Antibody Fv variants against the RWD domain of human GATOR2 complex protein WDR59

Target, the WDR59 RWD domain (residues named without a prefix): QEFSLINVQIRNVNVEMDAADRSCTVSVHCSNHRVKMLVKFPAQYPNNAAPSFQFINPTTITSTMKAKLLKILKDTALQKVKRGQSCLEPCLRQLVSCLESF

Starting Fv (heavy chain H:, light chain L:, each numbered sequentially): VH: QVQLQQSGPRLVRPSQTLSLTCAISGDSITTDGILWSWIRQSPSRGLEWLGRTYLTFGFYNDYAVSVKSRITVNPDTSRNQFTLQLNSVTPEDTALYYCARMQEAEEDGEEPKVYWGQGTLVTVSS VL: QSALTQPASVSGSPGQSITISCTGTSSDVRSLDLVSWYQQHPDKAPKVLLYEVNKRISGVSSRFSGSKSGNTASLTISGLQAEDQADYHCSSLDSDLLLVFGGGTKLTVL

Predicted structure:
């Protein structure tokens, strides 16, 4: 049900949903950065259960920046799912903001 | 232990297609995050990355601009191998050809790893 | 012409420090944060020494170090030893995520 709500228009972001797999693929292409990310949603999501985030190689960013981004995304997701709220849009906005600051 | 075994002809005539095979043991061509690559080396141009195939929701390919119009890299999951086809070769394509298993640095601190095939010296000559 | 330019050769005596440069020469190679350095002895495949500018692969001597400034990355070998005699290649990604290599540098130790 949360998968049908992922039609947020975010500049430079494409989201492809796979409802059967409970996942989506996020592609970001801005300025000098290109990343692709797999997001998987646990069965309890958004109820106190955060999705997992995984970068899909290749990307334009260093392994250190990937680690920093993953922590930021996890923290953002946790704040939302603790309240039973969906987290994908705020997580994607954080992702773009961080990539643009690189 | 991962090993890459190359095979294919060592002499190719101009205008023909160069075809090489890279057989994989100790790993699967479907392993996530691995860039299965072809790289060549010549005295005049040094190391030259040619292209790759990799699995992410299906196989994708990327090719160097210099050869993009002539190159195809094909994965073969049933034989656990991948191939290089380079069409319309000229003497400028004479080089030592390597396949490589390229693994990028991971966010958990894992360093990159590159495993190379044994190399195949291909001569393009009439 | 390679998008990454290296000197064709460098030489040094045992114990000296030498530096090999790798300069981006096209707009497509504008960030060197993903520079890697490879060492290649005769008749062998290259092996990676450094990645992401200055991170050493496990087992690589601390005599090998990397840096970047502007559009130039550098590999420095301190305390030069005979076994360091080899070809050295830099690599990076272009704006389309395609791998590019520099032209290579032959290091001679005398």
């Amino acid at each position: 049900q949360e998968f049908s709500l992922i039609n947020v228009q975010i500049r430079n972001v494409n989201v492809e949903m796979d409802a059967a797999d409970r996942s989506c693929t996020v592609s970001v292409h801005c300025s000098n950065h290109r990343v692709k990310m797999l997001v998987k949603f646990p069965a309890q999501y958004p109820n106190n259960a955060a999705p997992s985030f995984q970068f899909i190689n290749p990307t334009t960013i260093t392994s250190t920046m990937k680690a920093k981004l993953l922590k930021i995304l996890k923290d953002t997701a946790l704040q939302k799912v603790k309240r039973g709220q969906s987290c994908l849009e705020p997580c994607l906005r954080q992702l773009v903001s961080c990539l643009e600051s690189f | 232990q991962v090993q890459l075994q190359q095979s294919g002809p060592r002499l190719v005539r101009p205008s023909q297609t160069l075809s090489l095979t890279c057989a994989i043991s100790g790993d699967s061509i479907t392993t996530d995050g691995i860039l299965w690559s072809w790289i060549r080396q010549s005295p005049s141009r040094g190391l030259e990355w040619l292209g790759r195939t990799y699995l992410t929701f299906g196989f994708y390919n990327d090719y160097a601009v210099s050869v993009k119009s002539r190159i195809t890299v094909n994965p073969d999951t049933s034989r656990n191998q991948f191939t290089l086809q380079l069409n319309s070769v000229t003497p400028e394509d004479t080089a030592l050809y390597y396949c490589a298993r390229m693994q990028e640095a991971e966010e958990d601190g894992e360093e990159p790893k590159v495993y190379w095939g044994q190399g195949t010296l291909v001569t393009v000559s009439s | 012409q390679s998008a990454l330019t290296q000197p064709a050769s460098v030489s040094g005596s045992p114990g000296q420090s030498i530096t090999i440069s790798c300069t981006g020469t096209s707009s497509d190679v504008r960030s060197l944060d993903l520079v890697s350095w490879y060492q290649q002895h005769p008749d062998k495949a290259p092996k990676v020494l450094l990645y992401e500018v200055n991170k050493r692969i496990s087992g690589v001597s601390s005599r090998f170090s990397g840096s970047k400034s502007g559009n130039t990355a550098s590999l420095t070998i301190s305390g030069l030893q005979a076994e360091d005699q080899a070809d050295y290649h830099c690599s990076s990604l272009d704006s389309d995520l395609l791998l590019v290599f520099g032209g290579g540098t032959k290091l001679t130790v005398l």

All structures and effects on binding described here come from computation, and none is measured in an experiment.

1. The first candidate combines H:Gly33 to Asn with H:Gly58 to Arg and is predicted to bind more tightly than the starting Fv. In CDR-H1, H:Gly33 only grazes the target's loop residue Asn57, whereas the new amide side chain rests against it and hydrogen-bonds to its backbone. Position H:58, in CDR-H2, has no stable contact before or after, so H:Asn33 is the likelier contributor, although the two mutations are not separated. This candidate becomes the running best.

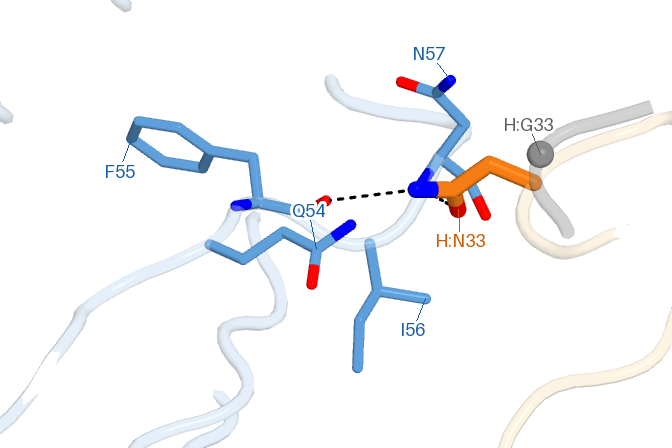
H:Gly33 to Asn beside Gln54, Phe55, Ile56 and Asn57, with the old side chain gray, the new one orange and target residues blue. These views use one predicted model apiece and draw its polar contacts as dashes; a bond that most other predictions lack is treated as absent in the text.

2. H:Asn33 to Tyr, together with H:Glu106 to Ser, is predicted to weaken binding. The tyrosine hydrogen-bonds to Gln54 but gives up the asparagine's hold on Asn57, and L:Glu52 no longer packs against Ser63. Position H:106, in CDR-H3, stays marginal. The new bond may not make up for the lost contacts, and neither mutation is kept.

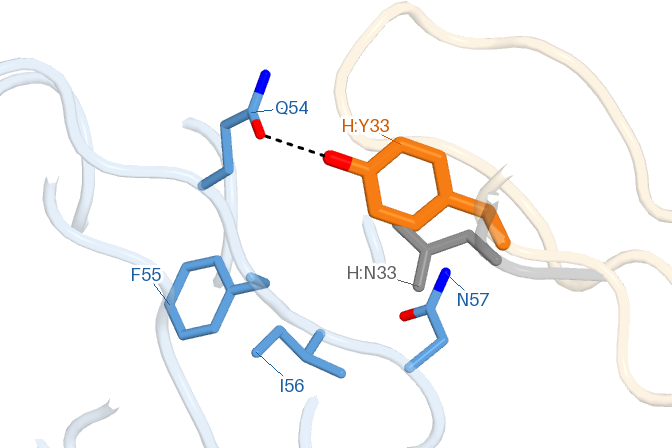
H:Asn33 to Tyr, with target residues Gln54 through Asn57.

3. L:Glu52 to Gln and L:Ser95 to Asp give a large predicted loss. In the running best, L:Glu52 of CDR-L2 lies against Thr62 and Ser63 and hydrogen-bonds to both the side chain and backbone of Ser63. A helix begins here, and such sites generally suit a carboxylate. L:Ser95, in CDR-L3, merely brushes Arg34. The candidate cannot be placed reliably on the target, so blaming the missing charge remains an inference. The running best stands.

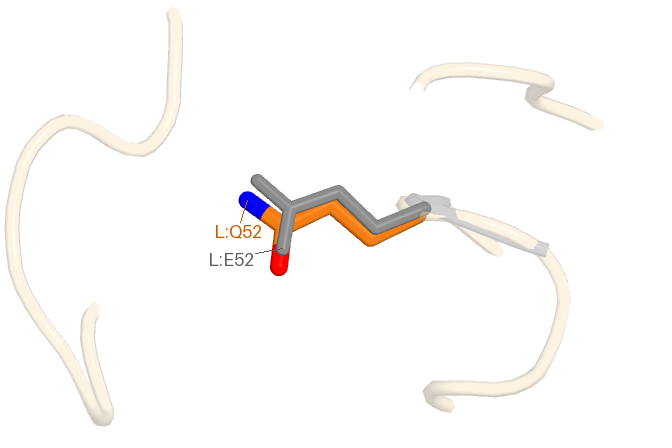
L:Glu52 to Gln, with the previous binder overlaid on the new pose and no target residue near enough to draw.

4. With L:Ser31 to Ile and L:Glu52 to Tyr, the Fv is predicted to bind much more weakly. L:Ser31, in CDR-L1, has no lasting contact to lose, which points toward position L:52, where a bulky neutral ring may be unable to reproduce the bonds to Ser63. The modelled placement is again too uncertain to show new contacts, and both mutations are dropped.

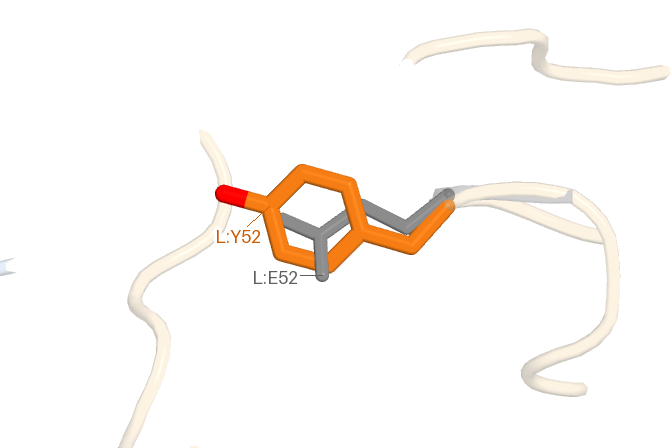
L:Glu52 to Tyr, with the previous binder superposed on the new pose and no target residue within drawing range.

5. The single mutation L:Asp96 to Ser produces a slight predicted loss and is not retained. The CDR-L3 aspartate forms a salt bridge with Arg34, on a target strand, which the neutral serine hardly reaches. Contacts also shift around Ile56, Asn57 and Ser63, so the charge pair appears to make at most a modest contribution.

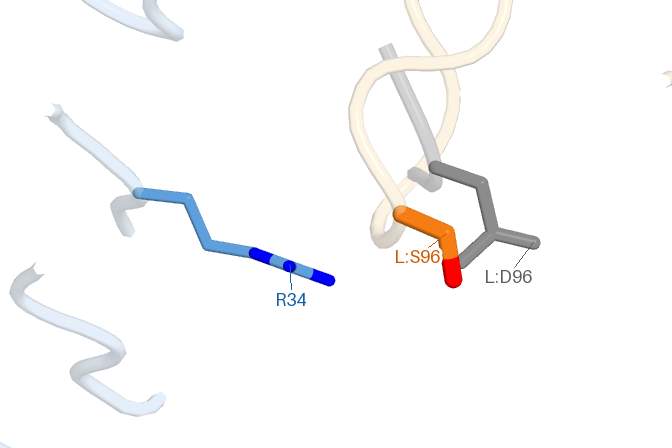
L:Asp96 to Ser next to target Arg34.

6. H:Asn33 to His and H:Tyr54 to Met leave predicted binding about the same. The histidine packs and hydrogen-bonds at Gln54 instead of Asn57, while the CDR-H2 methionine meets Asn57 where the tyrosine met Pro58. H:Glu104 gains a salt bridge to Lys66, and H:Thr56 loses touch with Ile56. These exchanges seem to cancel, and the running best is unchanged.

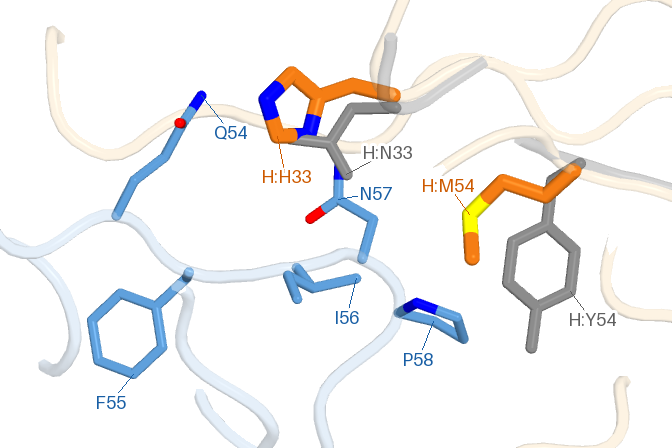
H:Asn33 to His and H:Tyr54 to Met along target residues Gln54 through Pro58.

7. L:Arg30 to Lys, in CDR-L1, has no appreciable predicted effect. Packing against Asn32 gives way to a hydrogen bond with the backbone of target Ser31, and the L:Ser95 backbone picks up a bond to Arg34. Either long, basic side chain appears acceptable here, and the arginine stays.

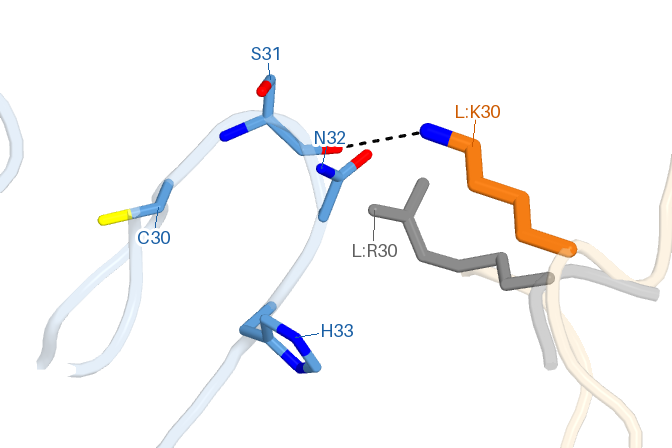
L:Arg30 to Lys near target Cys30, Ser31, Asn32 and His33.

8. H:Glu104 to Gln, H:Glu106 to Gly and L:Ser31 to Asn are together predicted to strengthen binding. In CDR-H3, H:Glu104 packs against Asn57 and Pro58; the glutamine keeps the Pro58 contact and hydrogen-bonds to Lys66 and the Thr59 backbone. An amide can donate as well as accept hydrogen bonds, which may suit this spot between loop and helix. The H:Ala105 backbone also bonds to Lys66, while L:Lys55 lets go of Thr64. H:Gly106 and L:Asn31 make only glancing contacts, but their share cannot be separated. All three enter the running best.

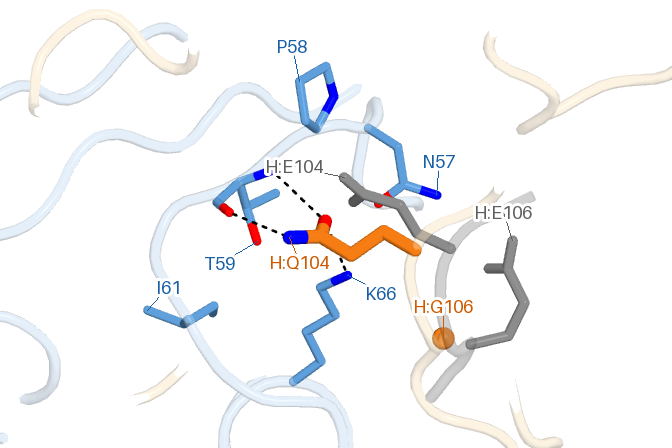
H:Glu104 to Gln and H:Glu106 to Gly, with Asn57, Pro58, Thr59, Ile61 and Lys66.

9. Pairing H:Asn33 to Gly with L:Leu34 to Asn brings a large predicted loss. The CDR-L1 leucine lies across Thr60 and Thr62, and asparagine replaces that packing with a hydrogen bond to the Thr60 backbone. H:Asn33 is only loosely engaged in the current model, and the glycine bonds to Asn57 through its backbone. Other light-chain hydrogen bonds appear as H:Gln104 releases Lys66. Polar contacts may be a poor substitute for the leucine's nonpolar surface, though the reversion at H:33 could also matter. Neither mutation is carried forward.

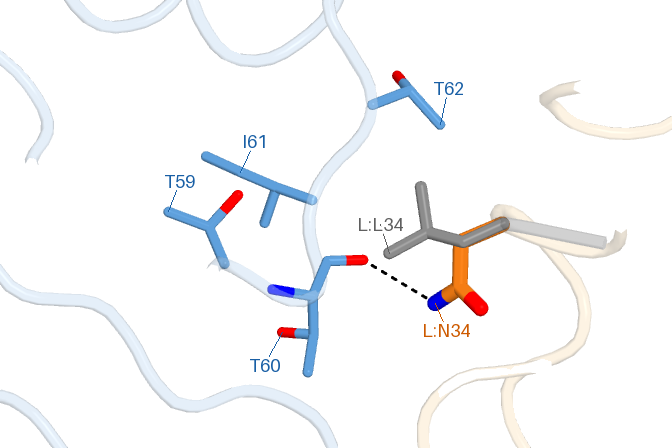
L:Leu34 to Asn beside Thr59, Thr60, Ile61 and Thr62.

10. The candidate bearing H:Thr56 to Trp and L:Ser95 to Asp is predicted to bind far more weakly and is set aside. The CDR-H2 tryptophan extends the threonine's contact with Ile56 to Leu38 and Gln54, and L:Asp95 bonds to Arg34 through its backbone, without a salt bridge. Only the packing of L:Glu52 against Ser63 disappears, so the contacts do not account for a loss this large.

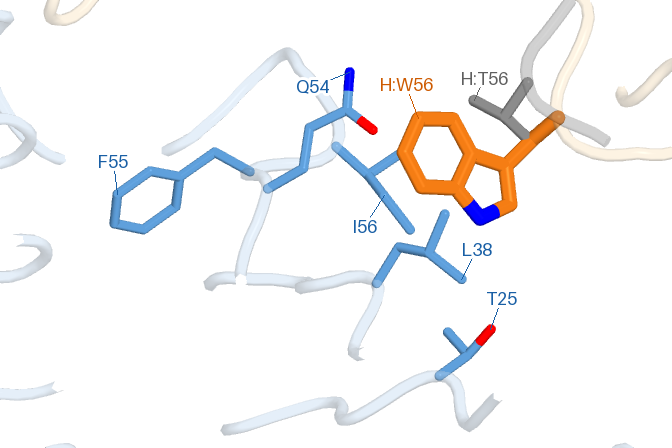
H:Thr56 to Trp among Thr25, Leu38, Gln54, Phe55 and Ile56.

11. H:Leu55 to Arg, in CDR-H2, yields a slight predicted gain and joins the running best. Neither residue touches the target consistently, so the contacts offer no explanation. An indirect effect on loop shape or surface charge is possible.

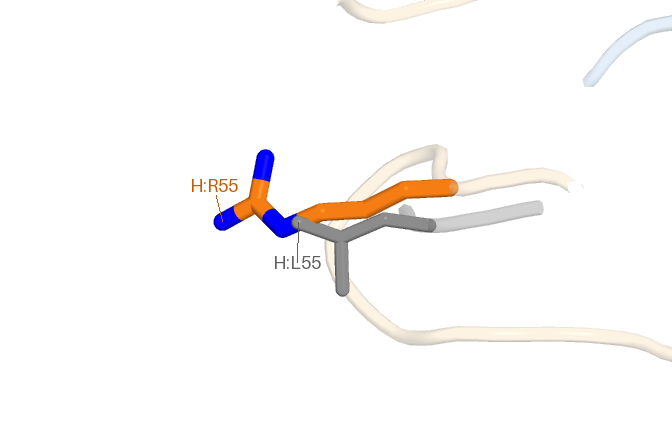
H:Leu55 to Arg, with no target residue close enough to draw.

12. After H:Glu107 to Asp, L:Asp94 to Thr and L:Leu97 to Ala, predicted binding is essentially unchanged. The shorter CDR-H3 acid still meets Lys66 and Leu70 on the target helix but misses Ala67. In CDR-L3, alanine retains Pro58 and gives up Arg34, Thr59 and Thr60, while L:Thr94 just reaches Thr60. The L:Asp96 salt bridge and the H:Gln104 bond to Lys66 vanish, and H:Arg52 approaches the similarly charged Arg34. New contacts from H:Asn33 and H:Leu35 to Asn57 may compensate. The mutations are not adopted.

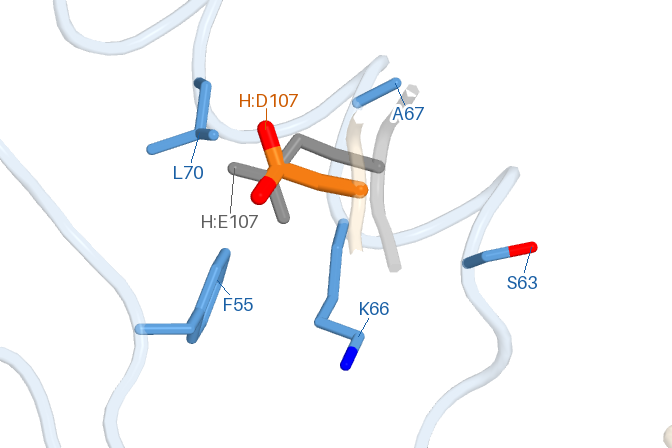
H:Glu107 to Asp, with Phe55, Ser63, Lys66, Ala67 and Leu70.

13. On its own, H:Glu107 to Val is predicted to weaken binding. Valine touches Lys66, Ala67 and Leu70 just as glutamate does, but the H:Ala105 backbone loses its bond to Lys66 and H:Arg52 leaves Pro58. New contacts at Ile56 and Thr64 apparently do not offset this. A side chain that branches so near the backbone may distort CDR-H3, and the running best keeps glutamate.

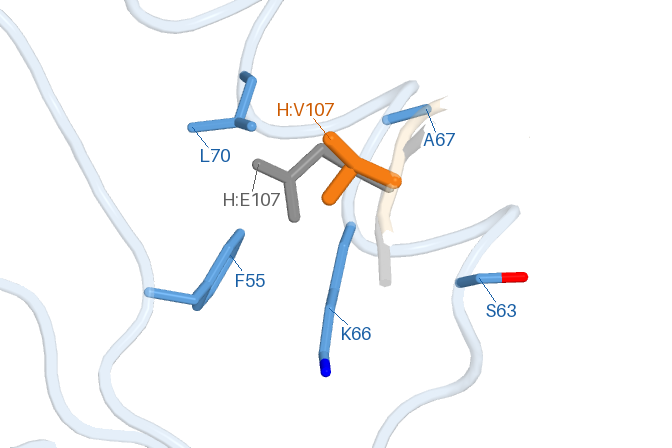
H:Glu107 to Val facing Lys66, Ala67 and Leu70.

14. H:Phe57 to Ile and H:Tyr60 to Lys, both in CDR-H2, make little predicted difference. Isoleucine contacts Thr25 where phenylalanine contacted Leu38. The lysine replaces a light touch on Lys36 and Ile56 with a positive charge near Lys36, and H:Arg52 loses Pro58. Added hydrogen bonds, including one from H:Gln104 to Thr59, may balance any repulsion. The running best remains as it is.

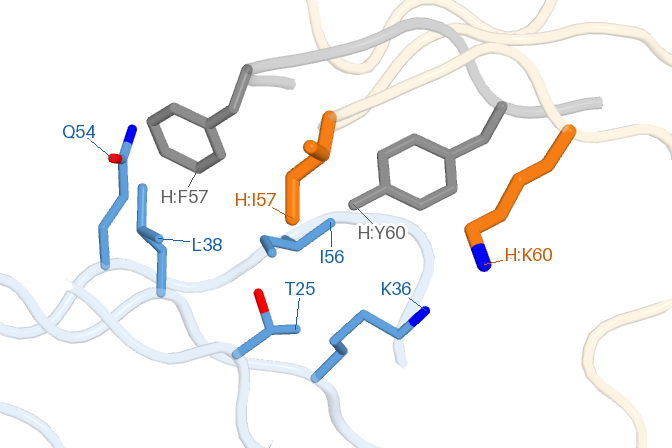
H:Phe57 to Ile and H:Tyr60 to Lys, with Thr25, Lys36, Leu38, Gln54 and Ile56.

15. L:Glu52 to Tyr, here with L:Asp96 to Glu, is predicted to weaken binding greatly. The original acids engage Ser63 and Arg34 respectively, and no trustworthy arrangement of the mutated complex emerges. Since L:Glu96 conserves its charge, and even serine there costs little, the change at L:52 is the more probable cause. Both mutations are discarded.

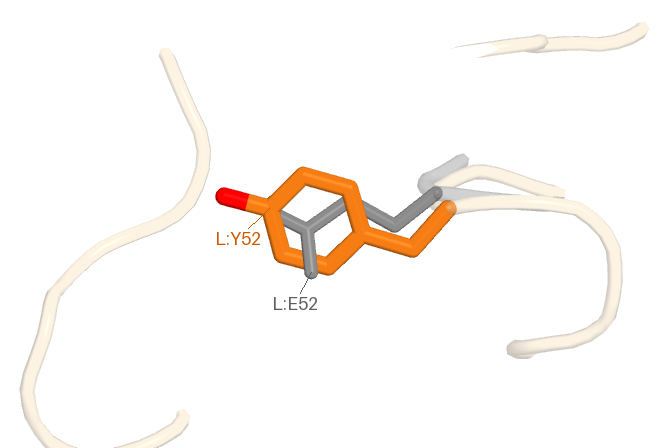
L:Glu52 to Tyr, with the previous binder laid over the new pose and no target residue near enough to show.

16. H:Asn33 to His, H:Glu107 to Ser and L:Ser95 to Glu result in a large predicted loss, and none is kept. Histidine trades Asn57 for Gln54 and the Phe55 backbone, the small serine falls short of Leu70, and L:Glu95 only skims Asn32, Arg34 and Thr60. H:Tyr54 also moves from Pro58 to Lys36 and Ile56. Because histidine is tolerated in candidate 6, the lost Leu70 contact or the acid at L:95 may matter more, though neither is isolated.

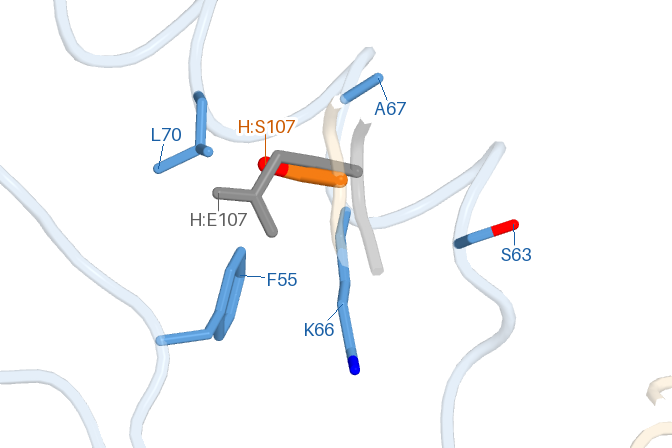
H:Glu107 to Ser alongside Phe55, Ser63, Lys66, Ala67 and Leu70.

17. With H:Gly106 to Asp and H:Glu107 to Phe, the candidate is predicted to bind slightly more tightly. The aspartate hydrogen-bonds to Asn57, where glycine offered only faint contact with the helix, and H:Asn33 gains a bond to the Phe55 backbone. The new ring covers Lys66, Ala67 and Leu70, as glutamate did, and plausibly suits this largely aliphatic patch. Either mutation could supply the gain, and both pass into the running best.

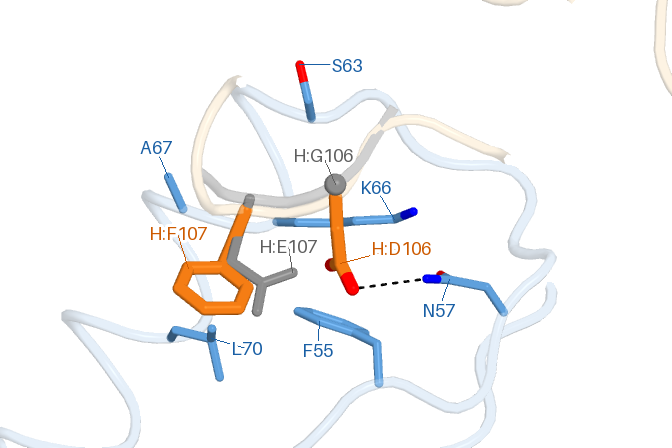
H:Glu107 to Phe and H:Gly106 to Asp, with Asn57, Lys66, Ala67 and Leu70.

18. The combination of H:Arg52 to Ile, H:Phe57 to Lys and H:Ala105 to Glu is predicted to bind more weakly. Where the phenylalanine scarcely reaches Asp18 and Asp21, lysine forms salt bridges with both, bonds to Ser23 and packs against Leu38. H:Asp62 also pairs with Arg34. H:Ile52, in CDR-H2, preserves the Pro58 contact, and H:Glu105 the backbone bond to Lys66. However, H:Asn33 stops packing against Asn57, H:Asp106 loses its bond there, and H:Gln104 releases Lys66. These central contacts may together outweigh the new charge pairs. The candidate is not retained.

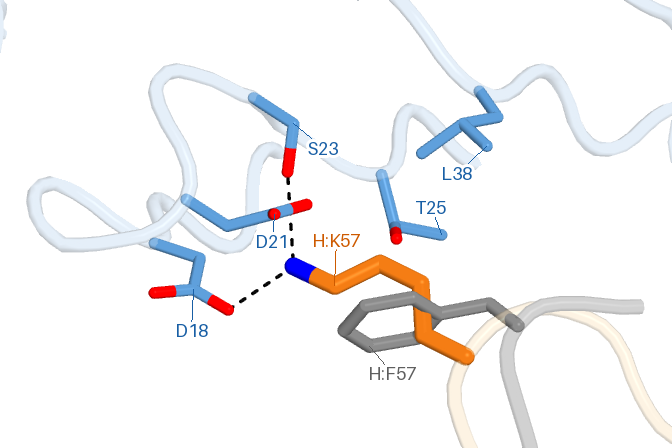
H:Phe57 to Lys near Asp18, Asp21, Ser23, Thr25 and Leu38.

19. L:Leu97 to Ala alone is predicted to leave binding much as it is. Alanine stays against Arg34 and Pro58 but no longer reaches Thr59 or Thr60. The L:Asp96 salt bridge and the H:Asn33 bond to Phe55 are lost, while H:Asp106 pairs with Lys66 and H:Phe57 meets Ile56. As in candidate 12, the leucine's bulk seems dispensable, but the running best does not change.

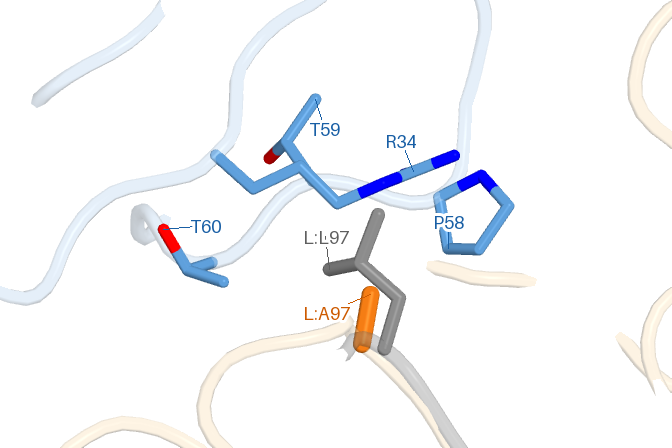
L:Leu97 to Ala beside Arg34, Pro58, Thr59 and Thr60.

Candidate 17 is the best overall. It is predicted to bind far more tightly than the starting Fv, and its interface is modelled with confidence. Relative to the start it carries H:Gly33 to Asn, H:Leu55 to Arg, H:Gly58 to Arg, H:Glu104 to Gln, H:Glu106 to Asp, H:Glu107 to Phe and L:Ser31 to Asn.

Final Fv: VH: QVQLQQSGPRLVRPSQTLSLTCAISGDSITTDNILWSWIRQSPSRGLEWLGRTYRTFRFYNDYAVSVKSRITVNPDTSRNQFTLQLNSVTPEDTALYYCARMQQADFDGEEPKVYWGQGTLVTVSS VL: QSALTQPASVSGSPGQSITISCTGTSSDVRNLDLVSWYQQHPDKAPKVLLYEVNKRISGVSSRFSGSKSGNTASLTISGLQAEDQADYHCSSLDSDLLLVFGGGTKLTVL

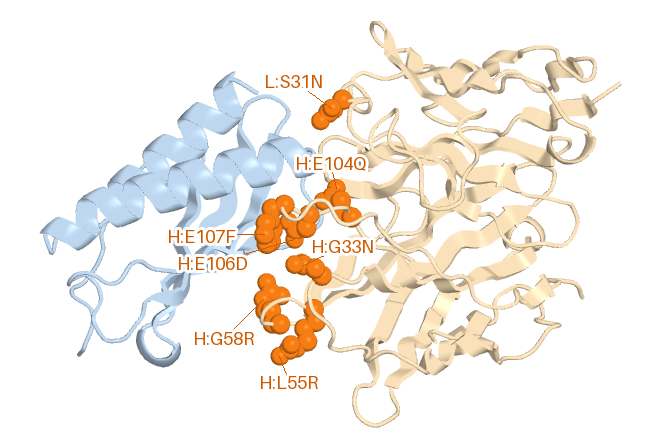
The whole final complex, with the target pale blue, the binder pale orange and side chains that differ from the start as orange spheres.

The predictions favor a binder that follows the target loop from Ile56 to Thr62 and continues onto the adjoining helix. Along the loop, they favor amides at H:33 and H:104 that can hydrogen-bond to the target backbone, with H:Asp106 bonding to Asn57, although each arrives alongside other mutations. H:Leu35, H:Arg52 and H:Tyr54 surround Pro58, H:Thr56 and H:Tyr60 meet Ile56, and a nonpolar leucine at L:34 covers Thr60 and Thr62. At the helix, they favor glutamate at L:52 against Ser63, and a residue at H:107, such as phenylalanine or glutamate, that reaches Leu70 while leaving H:Ala105 bonded to Lys66. Aspartate at L:96 is a mild preference, and L:30 and L:97 tolerate the substitutions tried.

The predictions weigh most heavily against replacing L:Glu52. Large predicted losses also accompany an acid at L:95, asparagine at L:34, tryptophan at H:56 and serine at H:107, but all of these, like the L:52 mutations, occur only in combinations. Valine at H:107 is disfavored by itself. Added bulk or new salt bridges offer no assured predicted gain, particularly when the contacts around Asn57, Ser63 and Lys66 loosen in exchange.